# Nanobody swaps against aspartyl/asparaginyl beta-hydroxylase

The target is aspartyl/asparaginyl beta-hydroxylase from Pseudomonadota: MDARSLTPFPDRMRLPLRFDAEAMAAECAALGREPWIRHFVTRNYDGDWDVIPLRAPAHATHPAMMIHADPACRDFADTPFLAACPAIRAALSRLPCPLEAVRLMRLGPGSVIREHRDHDLSFEDGAVRLHVPLVTNPGVDFRLNGLRVVMEPGSAWYLRLSDPHSVRNEGSEARVHLVIDARVDSWLAALFAAARAEAA

The starting nanobody, numbered sequentially along its chain: QVQLQESGGGLVQPGGSLRLSCAASGFTFSDYWMYWVRQAPEKGLEWVSTINSDGSSTYYKDSVKGRFTVSRDNAKNTLYLQMNSLKPEDAAQYYCARFDPLSLRIDYRGQGTQVTVSS

Structure prediction before any mutation:
Amino acid sequence: MDARSLTPFPDRMRLPLRFDAEAMAAECAALGREPWIRHFVTRNYDGDWDVIPLRAPAHATHPAMMIHADPACRDFADTPFLAACPAIRAALSRLPCPLEAVRLMRLGPGSVIREHRDHDLSFEDGAVRLHVPLVTNPGVDFRLNGLRVVMEPGSAWYLRLSDPHSVRNEGSEARVHLVIDARVDSWLAALFAAARAEAA
Amino acid sequence: QVQLQESGGGLVQPGGSLRLSCAASGFTFSDYWMYWVRQAPEKGLEWVSTINSDGSSTYYKDSVKGRFTVSRDNAKNTLYLQMNSLKPEDAAQYYCARFDPLSLRIDYRGQGTQVTVSS
């Protein structure tokens, strides 16, 4: 029996939060093409994998550096892109836990992110990466521990990303998620407990 | 397994120079963006410099720009930081670190090398 079978929460859990995906997707579209930062290293993905940083380490002074985070860094600040996104800003204000990096992440049609683990991203590690789909399509295939997770626009999800996961977009349209790194505090733990209780 | 080992730290007078090295093993060094970060006793971890995979782009914290130069030798799997015109505020433990493009986070760093600036 591995350590994951002893964790207080499942590897995937829909949170009791609902967001206006249409409003947020419209703000994302209004930012245009310029702010999307393409990943440089291609070993672990194929196709188009792009990011707009909405909150980034406070020391980041160049757009390419705004997508980078050190998990030991506690000094994060809003980027100018978030100021242009009042619906997204309102959504983030509903999370009083400490927020770290916040990003719009886009996976283009036909693109693949190969199976990997995100180091130290689980409730038990004290830091989580929450996902809120803004634009998605039926051809998106996200797998966690070998099982597909289907996430509706505007829903909010905990995924134990320290476990093996992959994503493929076999659709004809891009997939865009609002991705929120957050530190676990008592508020977030209570939210997770409520989500677990509703699933039972 | 991924290993990063820093060297070249030491005691230097204000205005002096040091060259830090970081030996990398256990991964394809030339595929990764690399960082220099530092930590002083009263502060959290602070970003210093970044270099992309082939060394064509470099980035610096404003307070070190013009004084520090990051470089890499991909044939030797080594990252460097040339530090000139050192100030007391540069004294810290210096770490090299690897950027993970999938998580968008630093995933490994070395044990560090100490830089001390005093008269």

Every structure and effect on binding described here is computed, not measured.

## The end of CDR3

True or false: compared with the starting design, D107L changes predicted binding very little.

False; modelled binding deteriorates. Binder D107 only grazes target H119, yet with leucine there the nanobody has no reliable placement. So slight a contact does not explain the loss. D107 stays.

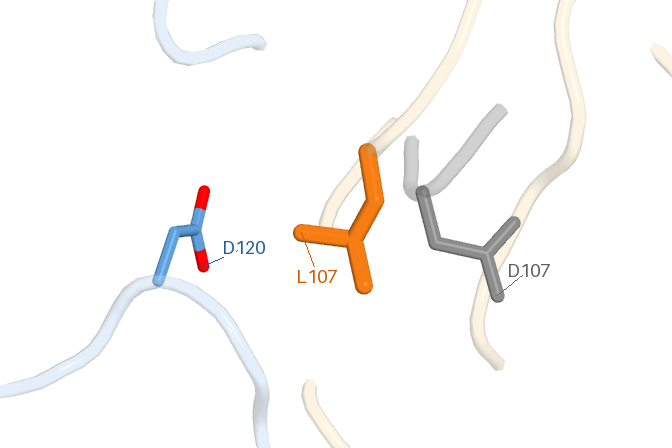
D107L near target D120, with the old side chain gray, the new one orange and the target's residues blue. Each close-up shows one of several predicted models, with close polar atoms joined by dashes; the text counts only contacts that most of the models share.

## CDR1 and the middle of CDR3

Is predicted binding preserved in the Y35D+P101G variant?

Preserved and improved. In CDR1, Y35 lies against target M65 and H68 and hydrogen-bonds to H68; the smaller aspartate keeps only the hydrogen bond. In CDR3, glycine retains proline's backbone hydrogen bond to target H39 but loses its contact with V41. Elsewhere, binder W33 moves from target H68 to A64, binder F99 gains target F40, and binder L102 gains target W49. This comparison cannot credit either swap alone. The variant becomes the best design so far.

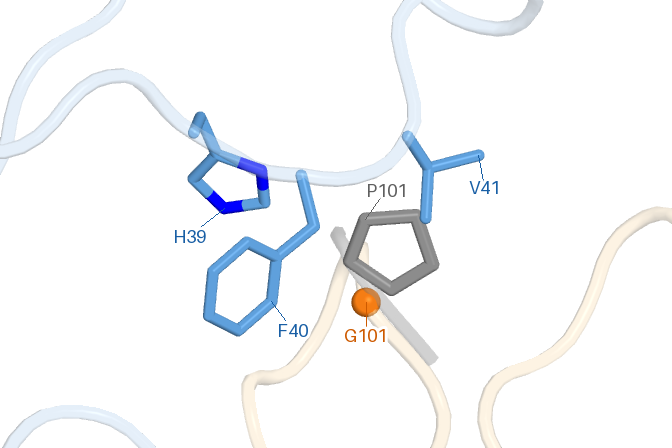
P101G beside target H39, F40 and V41.

Is D35Y+L104P harmful or helpful to the modelled complex?

Very harmful, leaving no dependable placement. Besides restoring tyrosine opposite target H68, it removes a CDR3 leucine that touches target H39, F40, V51, I67 and R103 and makes backbone hydrogen bonds with A69 and R103. Proline lacks a backbone NH and might disrupt that arrangement, but either swap could be responsible. Neither is kept.

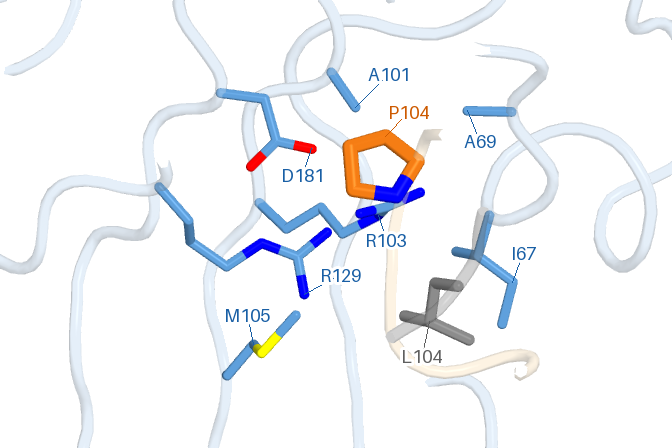
L104P overlaid on the earlier complex, among target residues including I67, A69 and R103.

After D35Y alone, does predicted binding go down?

Yes, sharply. With tyrosine replacing the aspartate bonded to target H68, no convincing complex forms, so the previous loss need not come from L104P. The starting design accommodated Y35 alongside P101, which suggests that tolerance for tyrosine depends on CDR3.

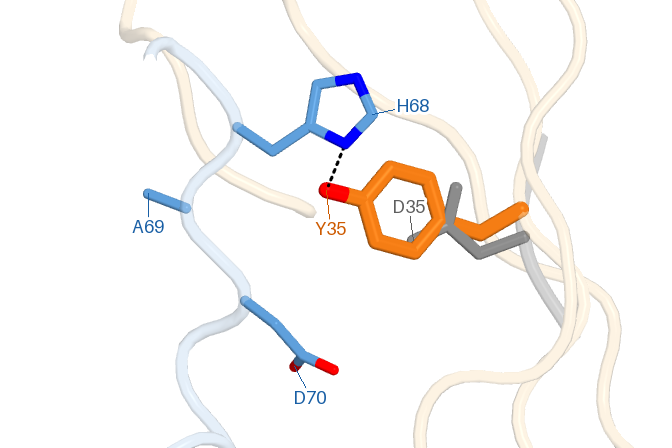
D35Y beside target H68, A69 and D70.

Claim: D35W gives a better predicted binder than the best design so far. Agree or disagree?

Disagree; it is expected to bind far worse, and its placement is uncertain. Tryptophan replaces a small hydrogen-bond acceptor facing target H68 with a bulky ring system. At least alongside G101, large aromatics seem poorly suited here. D35 stays.

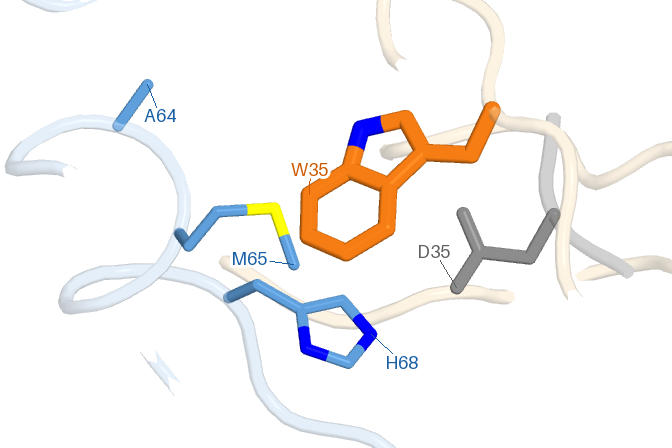
D35W beside target A64, M65 and H68.

True or false: compared with the best design so far, L102V changes predicted binding very little.

True. Valine touches the same target residues as this CDR3 leucine: N44, W49 and H116. The shorter hydrophobic side chain apparently suffices but offers no clear advantage, so L102 stays.

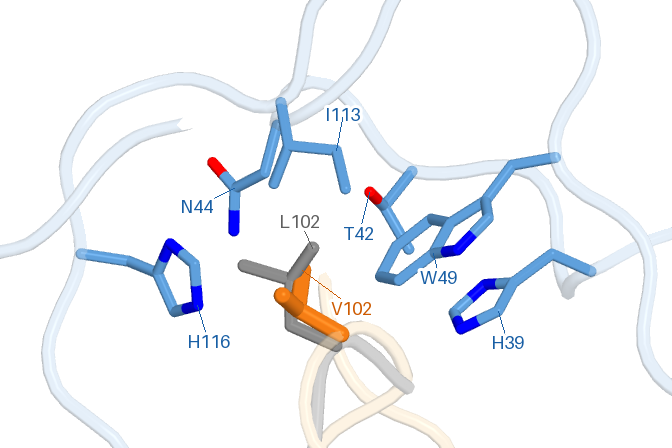
L102V among target residues including N44, W49 and H116.

Is predicted binding preserved in the G101P variant?

Preserved and greatly improved. Glycine offers a backbone hydrogen bond to target H39, whereas proline rests against F40 and T42. Binder L45 also gains target C73. Some contacts go: binder D31 stops packing against target R43, binder W33 leaves target A64, and binder L104 loses its backbone bond with target A69. Proline plausibly compensates by adding nonpolar surface and stiffening the loop.

This becomes the best design so far. It differs from the start only by Y35D, which isolates that swap as a large predicted gain.

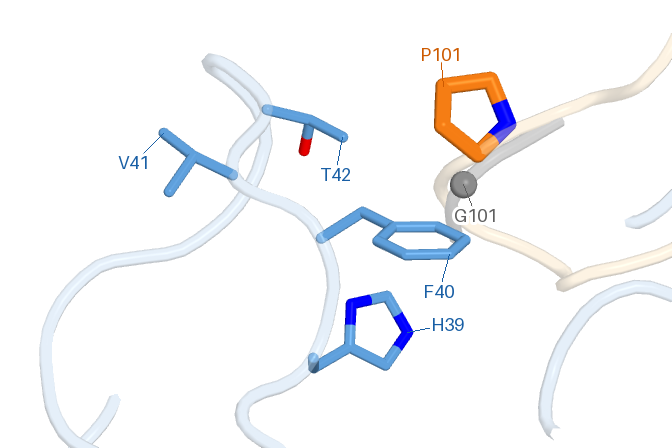
G101P beside target H39, F40, V41 and T42.

## CDR3 positions 103 to 105

Is S103Q harmful or helpful to the modelled complex?

Very harmful. Serine sits against target D118 while its backbone hydrogen-bonds to target R129. With glutamine, the nanobody docks differently and this position has no lasting partner. The longer side chain may not fit the space. S103 stays.

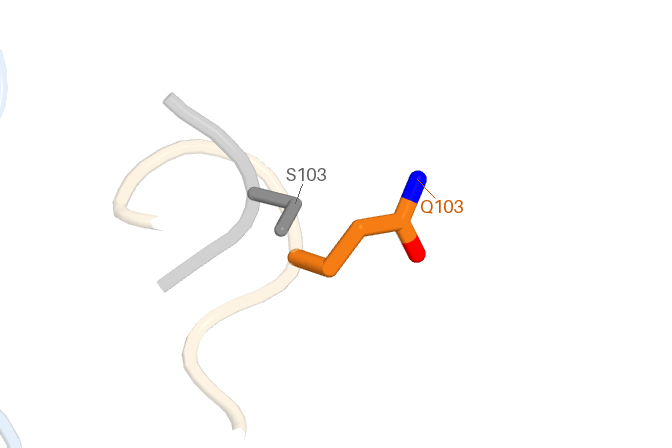
S103Q, with the earlier binder overlaid on the new placement and no target residue close enough to draw.

After L104F+R105I, does predicted binding go down?

Yes, steeply. Binder L104 contacts target H39, F40, I67 and R103. Binder R105 lies along target P71 and L121 and forms salt bridges with target E100 and D181. In the rearranged complex, phenylalanine meets target F40, M65 and H68, while isoleucine finds no consistent contact. Added bulk and lost charge are both plausible causes, and both swaps are dropped.

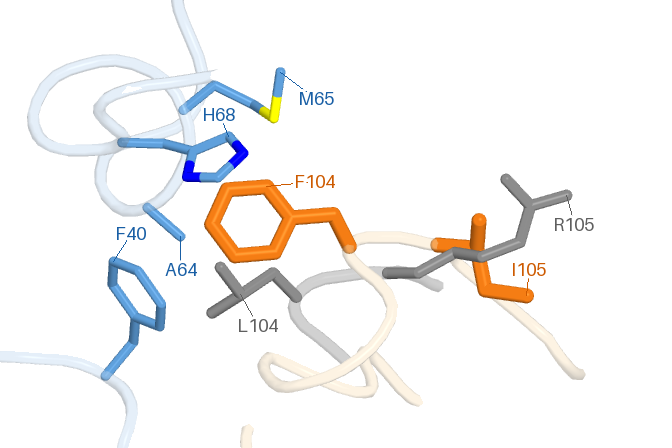
L104F+R105I with target F40, A64, M65 and H68, the earlier binder overlaid on the new placement.

## CDR2

Claim: Y59L gives a better predicted binder than the best design so far. Agree or disagree?

Disagree; modelled binding is far worse. Tyrosine spans target H62, A64 and M65, and with leucine the nanobody cannot be placed reliably. A broad, flat ring probably covers this patch better than a branched side chain. Y59 stays.

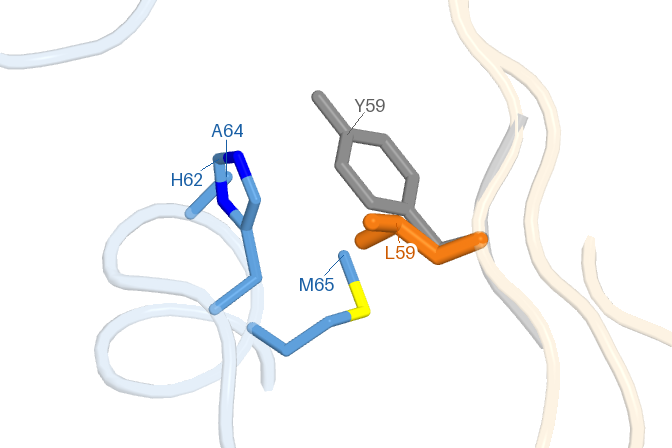
Y59L overlaid on the earlier complex, beside target H62, A64 and M65.

## Across CDR1 and CDR3

True or false: compared with the best design so far, D35L+P101Y changes predicted binding very little.

False; it deteriorates greatly, and no trustworthy arrangement emerges. Leucine's side chain cannot reproduce aspartate's hydrogen bond to target H68, and tyrosine puts a large ring where compact proline meets target F40 and T42. Their effects cannot be separated, and neither is kept.

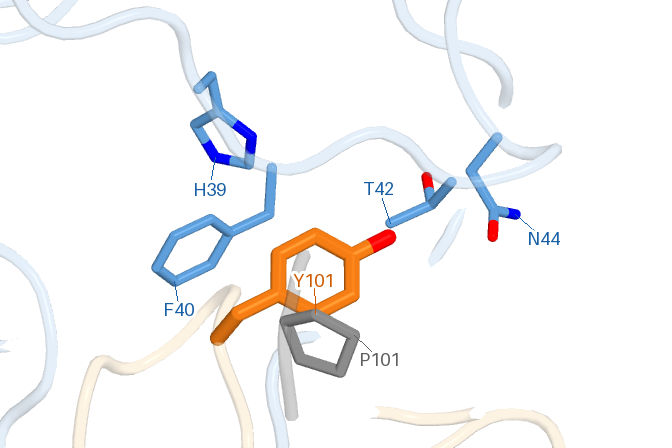
P101Y overlaid on the earlier complex, beside target H39, F40, T42 and N44.

Is predicted binding preserved in the F99L+S103V variant?

No, it is greatly reduced, with no clear docking position. F99L removes an aromatic ring that touches target F40 and H68. S103V puts a branched, nonpolar group beside the charged target D118. Either could account for the loss, and both are discarded.

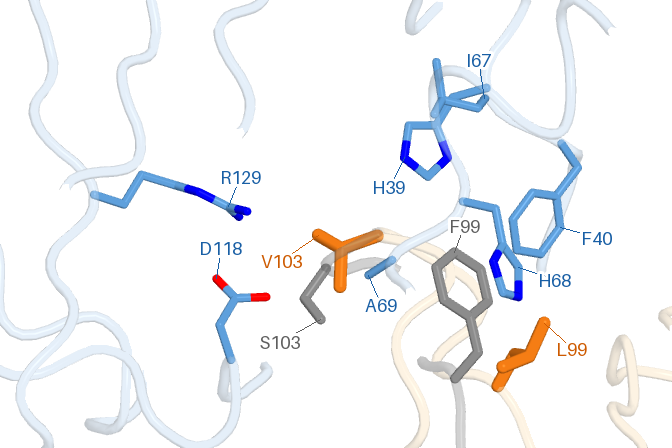
F99L+S103V among target residues including F40, H68, D118 and R129.

Is D35S+F99G harmful or helpful to the modelled complex?

Very harmful; the placement becomes unreliable. Both original residues contact target H68. Serine is shorter than aspartate and uncharged, while glycine removes the ring that also meets target F40. Together they may leave H68 poorly supported, though neither swap is isolated. D35 and F99 stay.

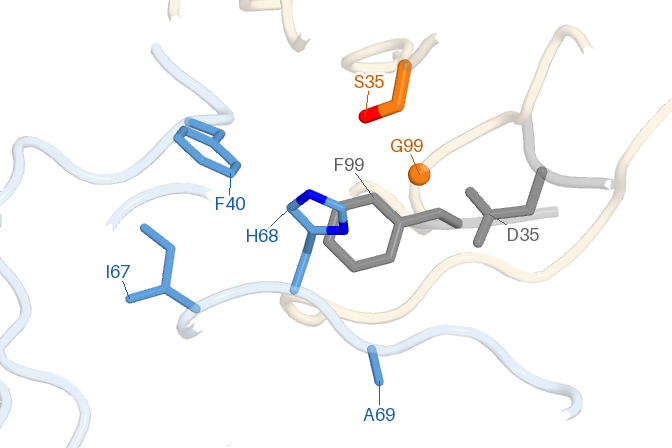
D35S+F99G beside target F40, I67, H68 and A69.

After S103Y, does predicted binding go down?

Yes, a long way. The nanobody sits differently, and serine's contacts with target D118 and R129 give way to a tyrosine with no stable partner. Glutamine behaved similarly, suggesting that a polar group is not enough and the side chain must also be small. S103 stays.

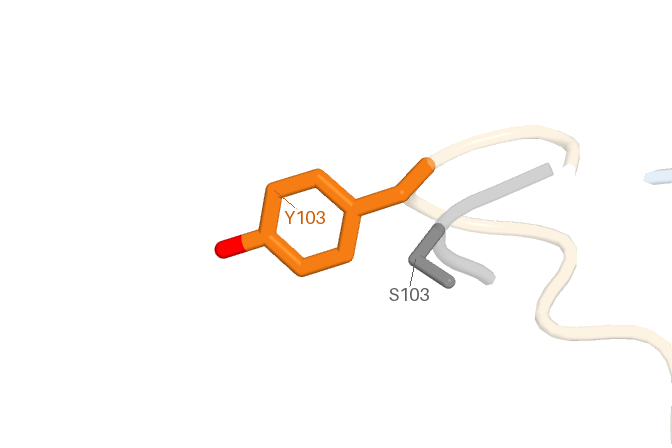
S103Y, with the earlier binder overlaid on the new placement and no target residue within drawing range.

Claim: R105W gives a better predicted binder than the best design so far. Agree or disagree?

Disagree; it is expected to bind far worse. Tryptophan loses the salt bridges to target E100 and D181 and the packing against P71 and L121, with no lasting replacement. The nanobody shifts, so binder D35 no longer packs against target H68 and binder L45 leaves target A72 and C73. This acidic patch appears to favor a positive charge, consistent with the variant containing R105I. R105 stays.

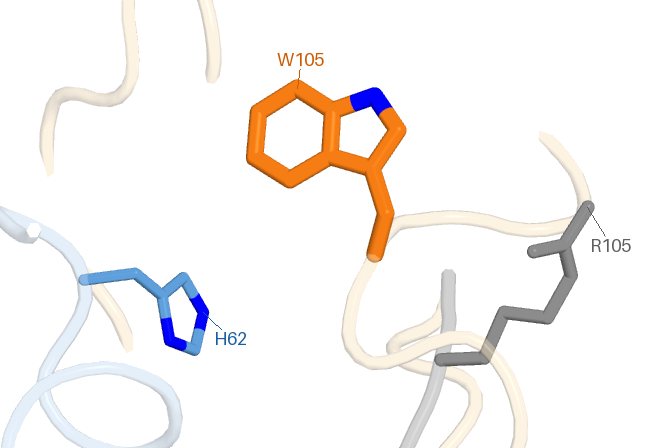
R105W near target H62, with the earlier binder overlaid on the new placement.

True or false: compared with the best design so far, D35A+L102I changes predicted binding very little.

False; it falls sharply, leaving the complex ill defined. Alanine's side chain cannot hydrogen-bond to target H68. Isoleucine alters the branching of a residue that touches target N44, W49 and H116 and bonds through its backbone to H39. The earlier tolerance of L102V casts suspicion on D35A, but that was alongside G101, and isoleucine is untested alone. Neither swap is kept.

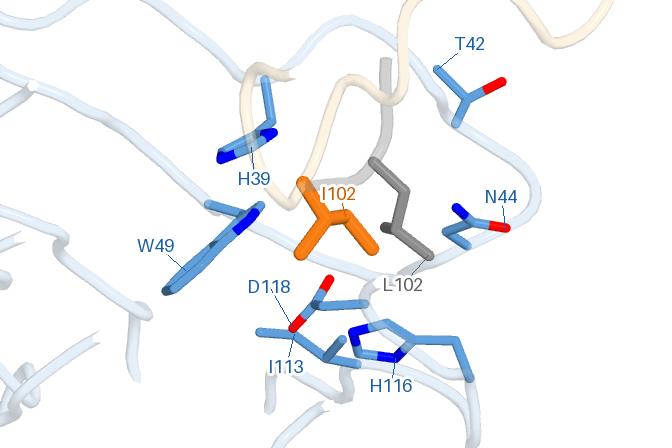
L102I among target residues including H39, N44, W49 and H116.

Is predicted binding preserved in the Y32P variant?

No, it is much reduced. Neither residue at this CDR1 position touches the target consistently, so contacts do not explain the result. Proline might distort the loop carrying binder D31, W33 and D35. Y32 stays.

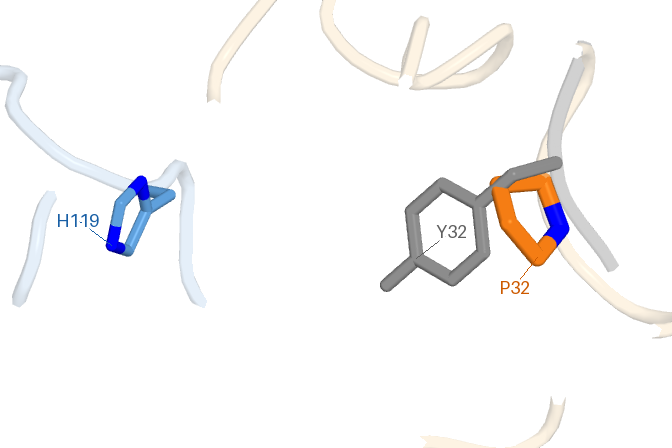
Y32P with target H119.

## The whole interface

The best design overall carries only Y35D and is predicted to bind far better than the start, with a confidently modelled interface: QVQLQESGGGLVQPGGSLRLSCAASGFTFSDYWMDWVRQAPEKGLEWVSTINSDGSSTYYKDSVKGRFTVSRDNAKNTLYLQMNSLKPEDAAQYYCARFDPLSLRIDYRGQGTQVTVSS

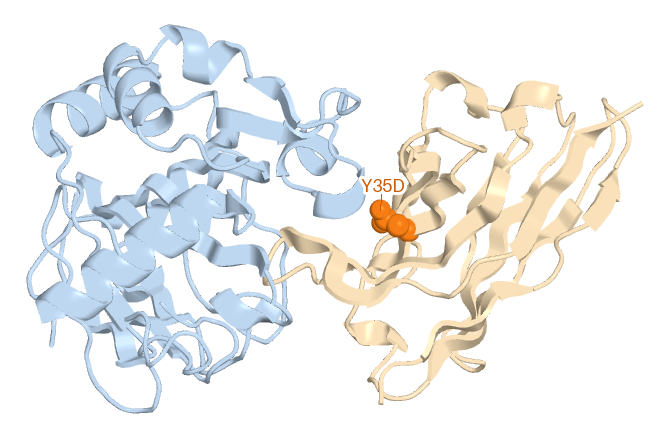
The final complex, with the target pale blue, the binder pale orange and the Y35D side chain as orange spheres.

What does this target want from a binder? The predictions favor aspartate at binder position 35, hydrogen-bonded to target H68, with the ring of binder F99 against target H68 and F40. They also favor tyrosine at 59, which joins binder W47 and T50 around target M65.

In CDR3, the favored pattern is proline at 101 against target F40 and T42, a modest hydrophobic residue at 102, a small serine at 103 beside target D118, and arginine at 105 for target E100 and D181. Binder L104 also packs broadly, though it and F99 were changed only in paired swaps, so their individual requirements are less certain.

The predictions argue against aromatics at 35, larger side chains at 103, losing the charge at 105, leucine at 59 or 107, and proline at 32. Positions 32 and 107 warn that a residue with little target contact is not necessarily free to change.